Student: The target is a DUF2750 domain-containing protein from Pseudoalteromonas: MSEHLERINDFVNQLKHSQQAFVLSSESGLLIAQSEFNDERDALLIWSSSEMAQQQCKGEWQHFNVIEINFDDVVDLLPHLREDELLIGLDLSDEQIAIELEADSLLEALSND

The starting binder is a nanobody, numbered sequentially along its chain: DVQLVESGGGLVQAGGSLRLSCAASGFTLSDYNVYWGRQAPGKGREWVSGIYQIGNLIAYASSVKGRFTISRDNAKNTLYLQMNNLKPEDTALYYCARAILYVSPGEDYAYWGQGTQVTVSS

Here is the predicted structure of the unmutated complex.
């Protein structure tokens, strides 16, 4: 199993277990970042833990706030990302880039089992 | 023409309550992320509470959580902030803001009203 797929599964399992995920927001909106793999796409960044999200609130991201959302909020979010042609980026850290995937792919993974 | 008009501020004693209103025109509140912010004398702007268009998510700054309640009446296109158990440090100009859905780091697209003054006496 690829590292990419393992990290997606880990995120999905953590979200199903904890029933919560985390995003960043400033006064101007929810944080997006340019895709590491496609210069013409942006990704909405999301985390499985608030500690991981909070660690990113530094430097030029210091004014962002961690926003907790629940499982149902994530499910409701994903069709909006598809409509806006945004990727979703999972669990960005200082050690690893975010795992990027299409919103519909994550929605399918959350709907299984 | 986009307008945000805040009202409901005033002078109140510590422990008291106020309800702020923000009447929006020229756009539909539910199509945007919307916030209350405040600016105390000699300080920068502080984000207080927001309703996010996606999922109708509601969040609060830690300094006001449990005391303030944000709400929205879509039929009246109006945003509210119920402020309970007010403290002298809540004294500030309170403004509502309309923001875009998504932002890259360093971007600033928020649109603000003129604000309403809240003064909390000890």
């Amino acid at each position: 199993m690829s590292e990419h797929l393992e990290r997606i599964n880990d995120f999905v399992n953590q979200l199903k277990h904890s029933q919560q995920a985390f995003v960043l927001s400033s006064e101007s909106g929810l944080l997006i970042a340019q895709s590491e793999f496609n210069d013409e796409r942006d990704a909405l960044l999301i985390w499985s833990s608030s500690e991981m999200a909070q660690q990113q609130c530094k430097g030029e991201w210091q004014h962002f706030n961690v926003i907790e959302i629940n499982f149902d909020d994530v499910v409701d979010l994903l069709p909006h990302l598809r409509e806006d042609e945004l990727l979703i980026g999972l669990d960005l850290s200082d050690e690893q880039i975010a795992i990027e995937l299409e919103a519909d792919s994550l929605l399918e993974a959350l709907s299984n089992d | 023409d986009v307008q945000l008009v805040e009202s409901g501020g005033g002078l109140v004693q510590a422990g008291g309550s106020l309800r702020l209103s923000c009447a929006a025109s020229g756009f539909t509140l539910s199509d945007y992320n919307v916030y209350w912010g405040r600016q105390a004398p000699g300080k920068g702007r502080e984000w207080v509470s927001g309703i996010y268009q996606i999922g109708n998510l509601i969040a609060y700054a830690s300094s006001v959580k449990g005391r303030f309640t944000i709400s929205r009446d879509n039929a009246k296109n109006t945003l509210y902030l119920q402020m309970n158990n007010l403290k002298p440090e809540d004294t500030a100009l309170y403004y509502c803001a309309r923001a875009i859905l998504y932002v890259s780091p360093g971007e600033d697209y928020a649109y603000w009203g003129q604000g309403t003054q809240v003064t909390v006496s000890s």

Where do they meet?

Tutor: The binder's CDR3 pairs backbone to backbone with the target strand carrying Leu30 and Ile32, and sets its own Tyr102 in a hydrophobic pocket edged by target Asp84. CDR2 lies against target Ile67, Ile69 and the helix bearing Asp73 to His80, while CDR1 and the framework meet target Glu27. All structures and changes in binding here are computed, not measured. Each step mutates the template, the best design so far.

Student: Does Q53K with L101G and V103S favour or disfavour binding?

Tutor: It is predicted to disfavour binding. Binder position 53 has no steady contact either way. In CDR3, Gly101 and Ser103 keep the strand pairing, and Ser103 adds a hydrogen bond to target Ser26, but binder Ile100 loses its backbone bond to target Ser28. Glycine may make the loop too flexible.

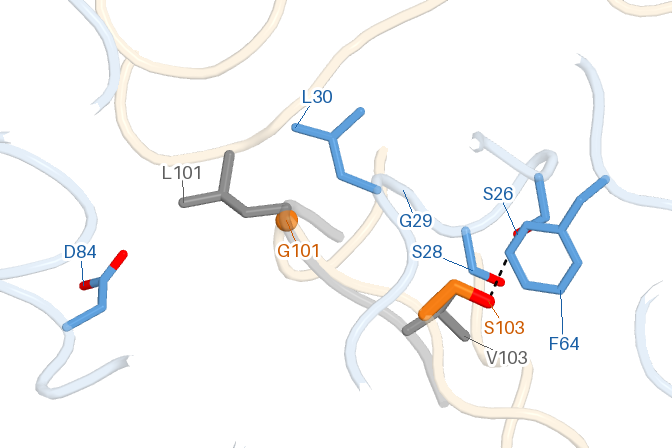
V103S and L101G near target Ser26, Leu30 and Phe64, with old side chains gray, new ones orange and target residues blue. Each close-up shows one of several predicted models, with close polar atoms joined by dashes; a bond that most other predictions lack is treated as absent in the text.

Student: If the binder carried A99S and V103S, would binding get stronger?

Tutor: No, predicted binding stays about the same, so the template stands. Binder Ser99 and Tyr35 gain hydrogen bonds to the target backbone, while Ser103 lacks valine's contact with target Phe64 and binder Ile100 again loses its bond. Gains and losses may cancel.

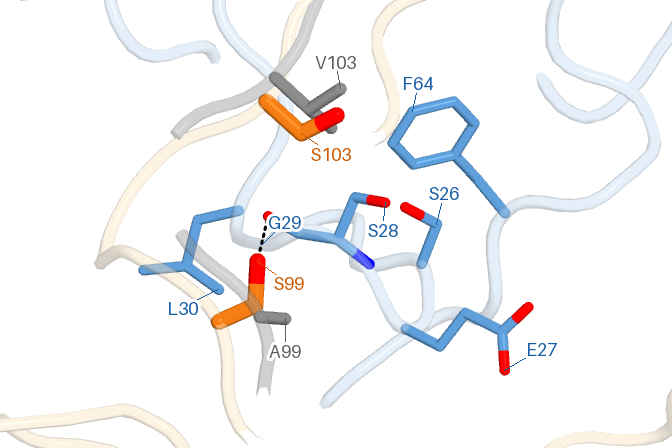
V103S and A99S beside target Ser28, Gly29 and Phe64.

Student: What is the expected affinity change for I54Y with Y102K?

Tutor: A large decrease, with no reliable pose. In the template, CDR2's Ile54 rests on target Leu77 and His80, and binder Tyr102 nestles among target Ile32, Leu44, Leu81 and Leu86 while hydrogen-bonding to Asp84. Lysine probably suits that greasy pocket poorly, though the bulkier Tyr54 could also contribute.

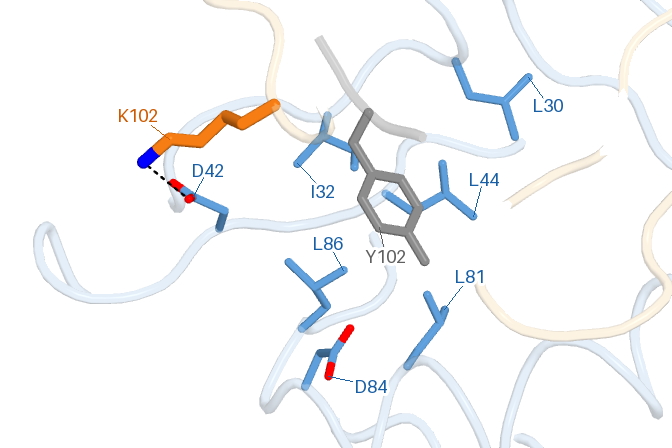
Y102K among target Ile32, Leu44, Leu81 and Asp84.

Student: Is the variant with A99S, L101G and V103S going to bind worse?

Tutor: Yes, worse, by prediction. Binder Arg45 loses its salt bridge to target Glu27, and binder Tyr102 loses touch with target Leu81. Only L101G separates this from the neutral second step, so glycine is costly in this setting, perhaps by loosening the loop beside Tyr102.

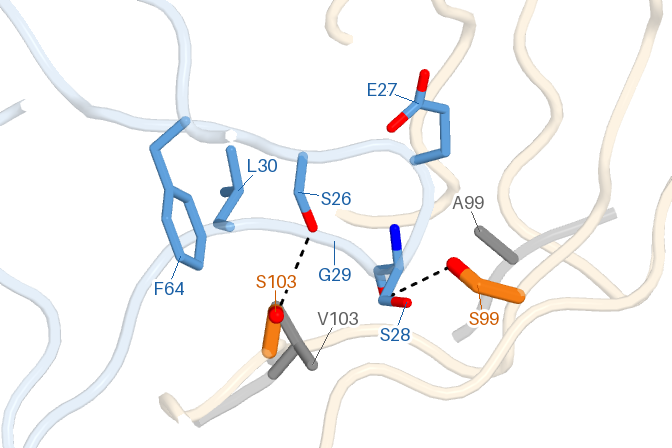
V103S and A99S with target Ser26, Glu27 and Ser28.

Student: Do N33Y and Y102D give better affinity than the template has?

Tutor: No, far poorer predicted affinity, and no trustworthy placement. CDR1's Asn33 only grazes target Gly29 and Leu30, where tyrosine might not fit. Aspartate at binder position 102 removes the ring and would bring a negative charge near target Asp84, a likely repulsion.

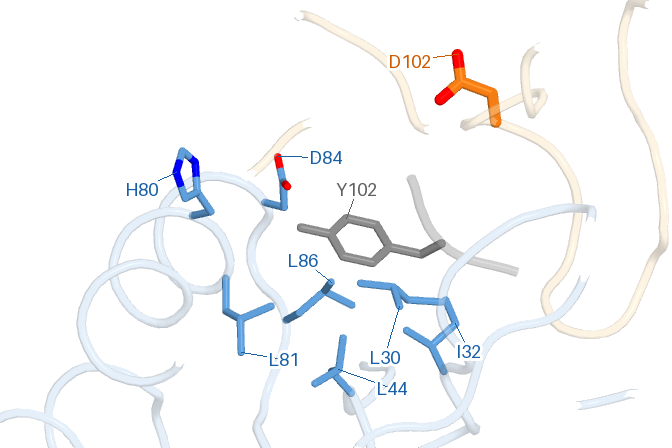
Y102D laid onto the template's pose, near target Leu44, Leu81 and Asp84.

Student: Does Y35K with P105A favour or disfavour binding?

Tutor: It strongly disfavours binding in the prediction, leaving the pose uncertain. CDR1's Tyr35 normally leans on target Glu27, and CDR3's Pro105 on target Leu31, Glu60 and Trp61. Lysine could in principle pair with glutamate, but losing the aromatic surface or proline's rigidity may matter more.

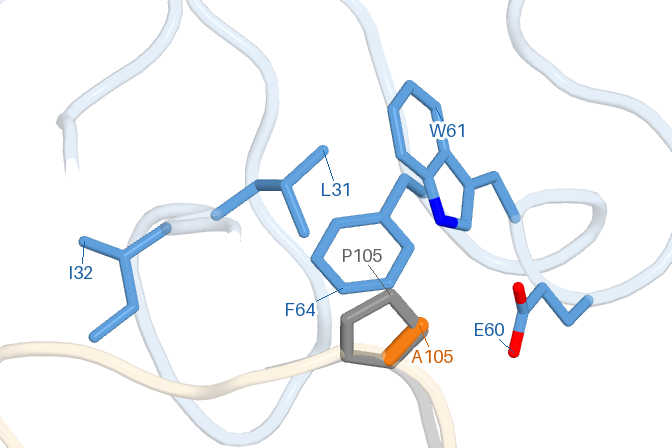
P105A beside target Leu31, Glu60 and Trp61.

Student: Would binding get stronger with Y52N and A99T?

Tutor: No, it is expected to weaken greatly, and no dependable pose emerges. CDR2's Tyr52 hydrogen-bonds to target Ser25 and covers Leu30, which the shorter asparagine may not reach. Branched threonine might also crowd target Ser28, where binder Ala99 sits.

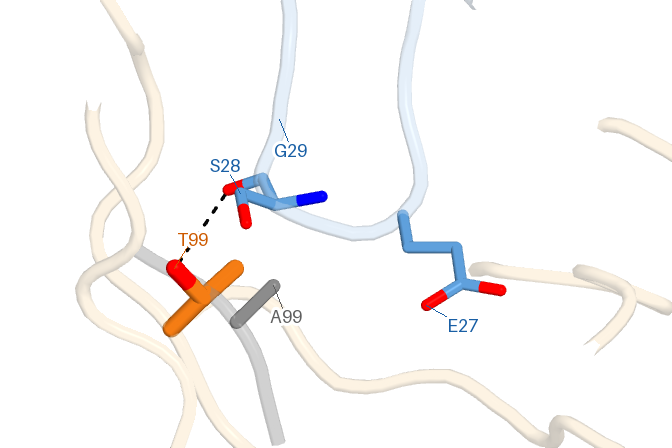
A99T next to target Glu27, Ser28 and Gly29.

Student: What affinity change is expected for Y52L with V103I?

Tutor: A decrease. Binder Leu52 still touches target Leu30 but gives up the packing and hydrogen bond at Ser25. Binder Ile103 keeps valine's contacts, so the lost tyrosine is the likelier cause. A new salt bridge from binder Lys65 to target Glu68 does not make up the difference.

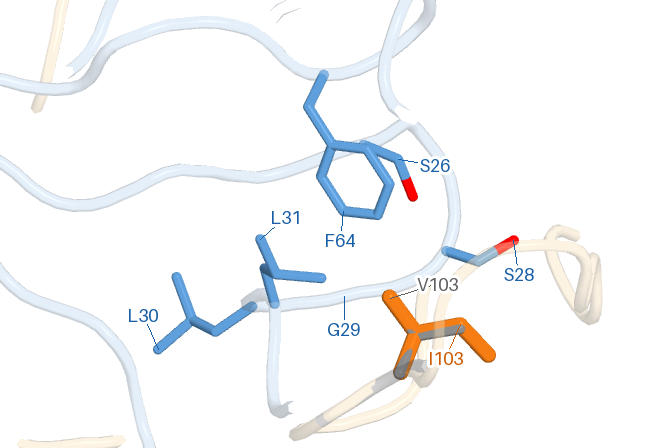
V103I against target Ser28, Gly29 and Phe64.

Student: Is the Q53G and I100P variant going to bind worse?

Tutor: No, about equally in the model, and neither mutation is kept. Binder position 53 still makes no steady contact. Pro100, lacking an amide hydrogen, drops the backbone bond to target Ser28, while binder Ala110 gains contact with target Glu27. That bond seems dispensable.

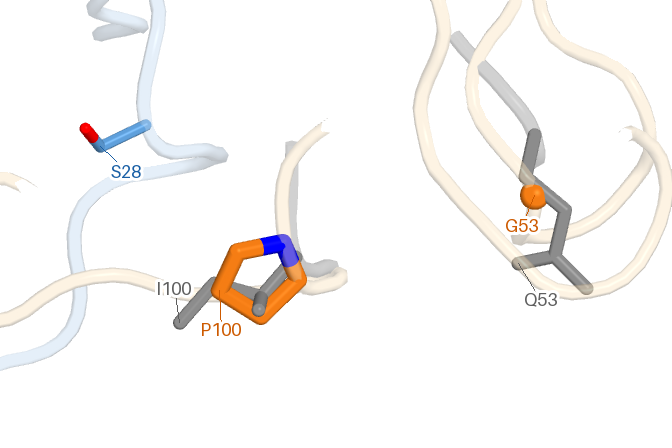
I100P and Q53G, shown with target Ser28.

Student: Do A59Y and Y102E improve on the template's affinity?

Tutor: No, computed affinity is far poorer, with no settled binding mode. CDR2's small Ala59 sits against target Ile67, where tyrosine may clash. Glutamate at binder position 102 would put an acid among hydrophobic residues beside target Asp84. Either could be responsible.

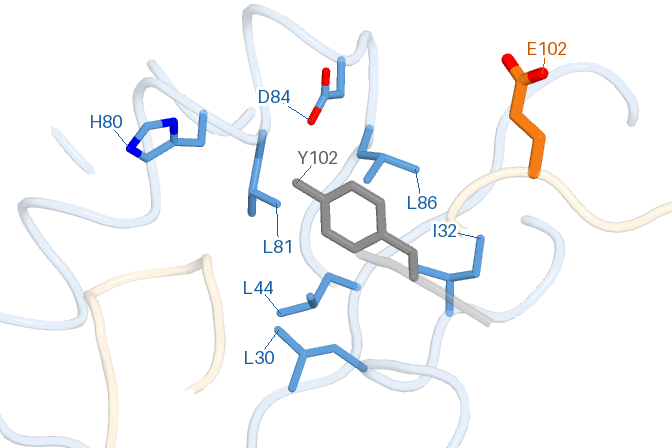
Y102E superimposed on the template's pose, among target Ile32, Leu81 and Asp84.

Student: Does Y52F with Y102T favour or disfavour binding?

Tutor: It heavily disfavours predicted binding, and the binder cannot be placed with confidence. Phenylalanine lacks the hydroxyl for bonding to target Ser25, and threonine is probably too short to fill the pocket. Neither adds charge, so repulsion is an unlikely explanation here.

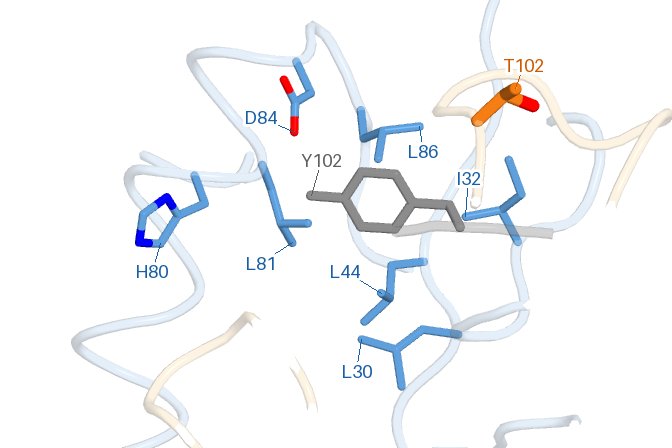
Y102T laid onto the template's pose, facing target Leu44, Asp84 and Leu86.

Student: If the binder carried G55S and I100N, would binding get stronger?

Tutor: Yes, it is predicted to get stronger, and both enter the template. CDR2's Gly55 hardly reaches target Asp73, whereas Ser55 hydrogen-bonds to target Asp76, which binder Ile54 now also touches. Binder Asn100 only brushes target Ser28 and Gly29. Binder positions 100 and 109 lose their backbone bonds to Ser28, and binder Leu57 leaves Asp73. The new helix contacts may explain the gain, but neither mutation is tested alone.

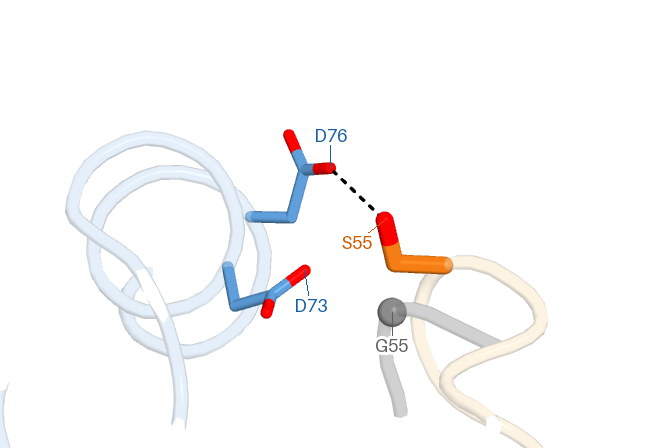
G55S near target Asp73 and Asp76.

Student: What is the expected affinity change for L101V with V103I?

Tutor: A large decrease, without a credible pose. Both binder positions pair with the target strand, and in this template Leu101 also rests against target Leu30. Isoleucine preserves the contacts at 103 in the earlier step, which casts suspicion on the shorter, branched Val101 or on the combination.

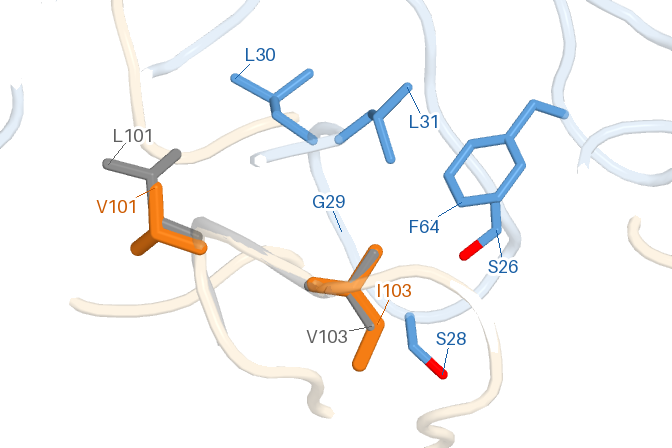
V103I and L101V along target Gly29, Leu30 and Leu31.

Student: Is the variant with S55N, S104D and Y109L going to bind worse?

Tutor: Yes, far worse by prediction, with its placement unresolved. Binder Ser55 has the bond to target Asp76, but CDR3's Ser104 and Tyr109 merely skim target Ile32 and Ser28. Those contacts do not explain so large a drop.

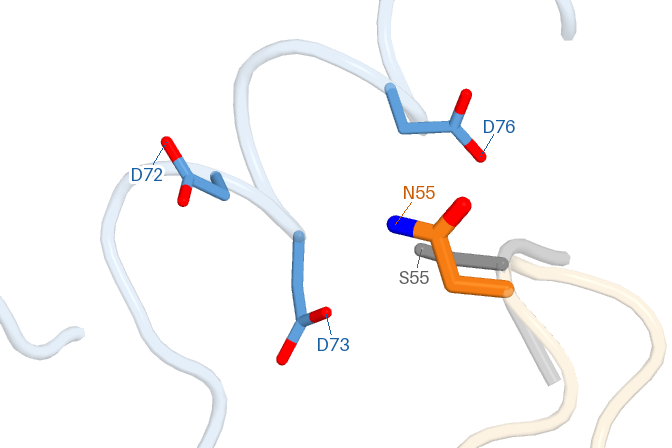
S55N beside target Asp72, Asp73 and Asp76.

Student: Do I54W and S55H give better affinity than the template?

Tutor: No, about equal modelled affinity, so neither is kept. Binder Trp54 adds contacts with target Leu30, Ile69 and the Asp73 backbone, and binder His55 retains the bond to Asp76. Losing the salt bridge from binder Arg45 to target Glu27 may offset the extra packing.

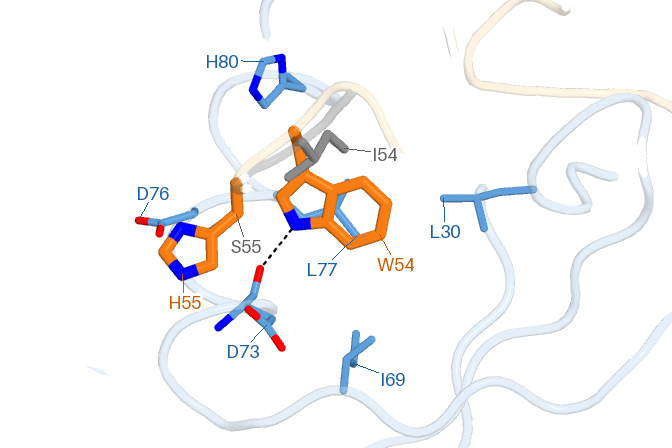
I54W and S55H against target Ile69, Asp73, Asp76 and His80.

Student: Does S55G with L57F and A99S favour or disfavour binding?

Tutor: It is predicted to favour binding greatly, and the template now carries L57F, A99S and I100N. Restoring binder Gly55 gives up the bond to target Asp76. Binder Phe57 spreads over target Ile67, Ile69 and Asp73, where leucine touches only Ile69. Binder Ser99 bonds to the backbone of target Gly29, and binder Tyr35 and Tyr109 gain bonds to the same target turn. Broader packing and a better-anchored turn may both contribute.

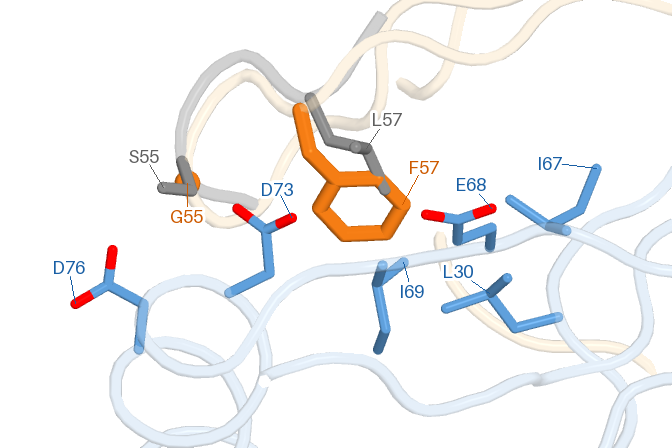
L57F and S55G by target Ile67, Ile69, Asp73 and Asp76.

Student: Would binding get stronger with F57L and Y102W?

Tutor: Yes, it is computed to get stronger, making this the template. Binder Leu57 retreats to target Ile69 alone. Binder Trp102 keeps a hydrogen bond to target Asp84 and extends the pocket packing to target Leu30 and His80. The larger ring, still a hydrogen-bond donor, plausibly outweighs the packing lost at 57, though the mutations are not separated.

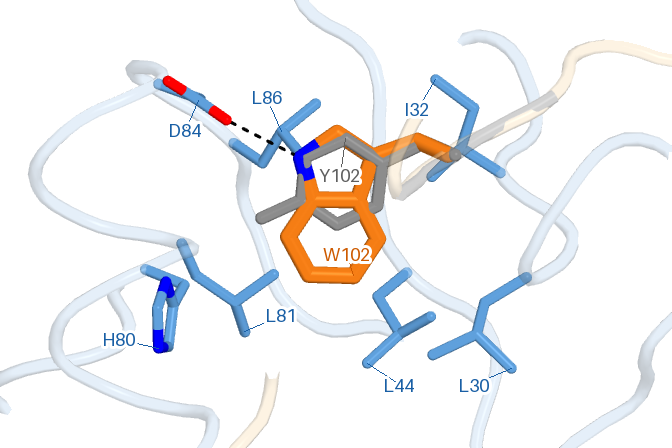
Y102W among target Leu30, Ile32, His80, Leu81 and Asp84.

Student: Which design is best overall?

Tutor: That one, with A99S, I100N and Y102W. It has a confidently modelled interface and is predicted to bind far better than the start: DVQLVESGGGLVQAGGSLRLSCAASGFTLSDYNVYWGRQAPGKGREWVSGIYQIGNLIAYASSVKGRFTISRDNAKNTLYLQMNNLKPEDTALYYCARSNLWVSPGEDYAYWGQGTQVTVSS

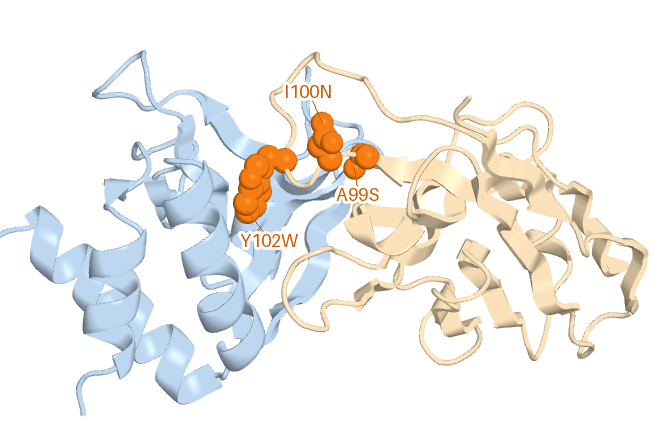
The whole final complex, target pale blue and binder pale orange, with side chains that differ from the start as orange spheres.

Student: So what does this target want from a binder?

Tutor: The predictions favour a large aromatic at binder position 102 that fills the hydrophobic pocket and donates a hydrogen bond to target Asp84. Around it, they favour binder Leu101 and Val103 pairing with the target strand, with Pro105 retained against target Trp61. Binder position 99 appears to suit a small residue, serine being able to bond to the target's Ser28 and Gly29 backbone. The best design also keeps binder Tyr35 on target Glu27, binder Tyr52 on target Ser25, and hydrophobic side chains at binder positions 54 and 57 against target Leu77 and Ile69.

The predictions argue against charged or small residues at binder position 102, shortening Leu101 and replacing Tyr52, although most of that evidence comes from combined mutations. Extra contacts alone, as with binder Trp54, do not guarantee better predicted binding.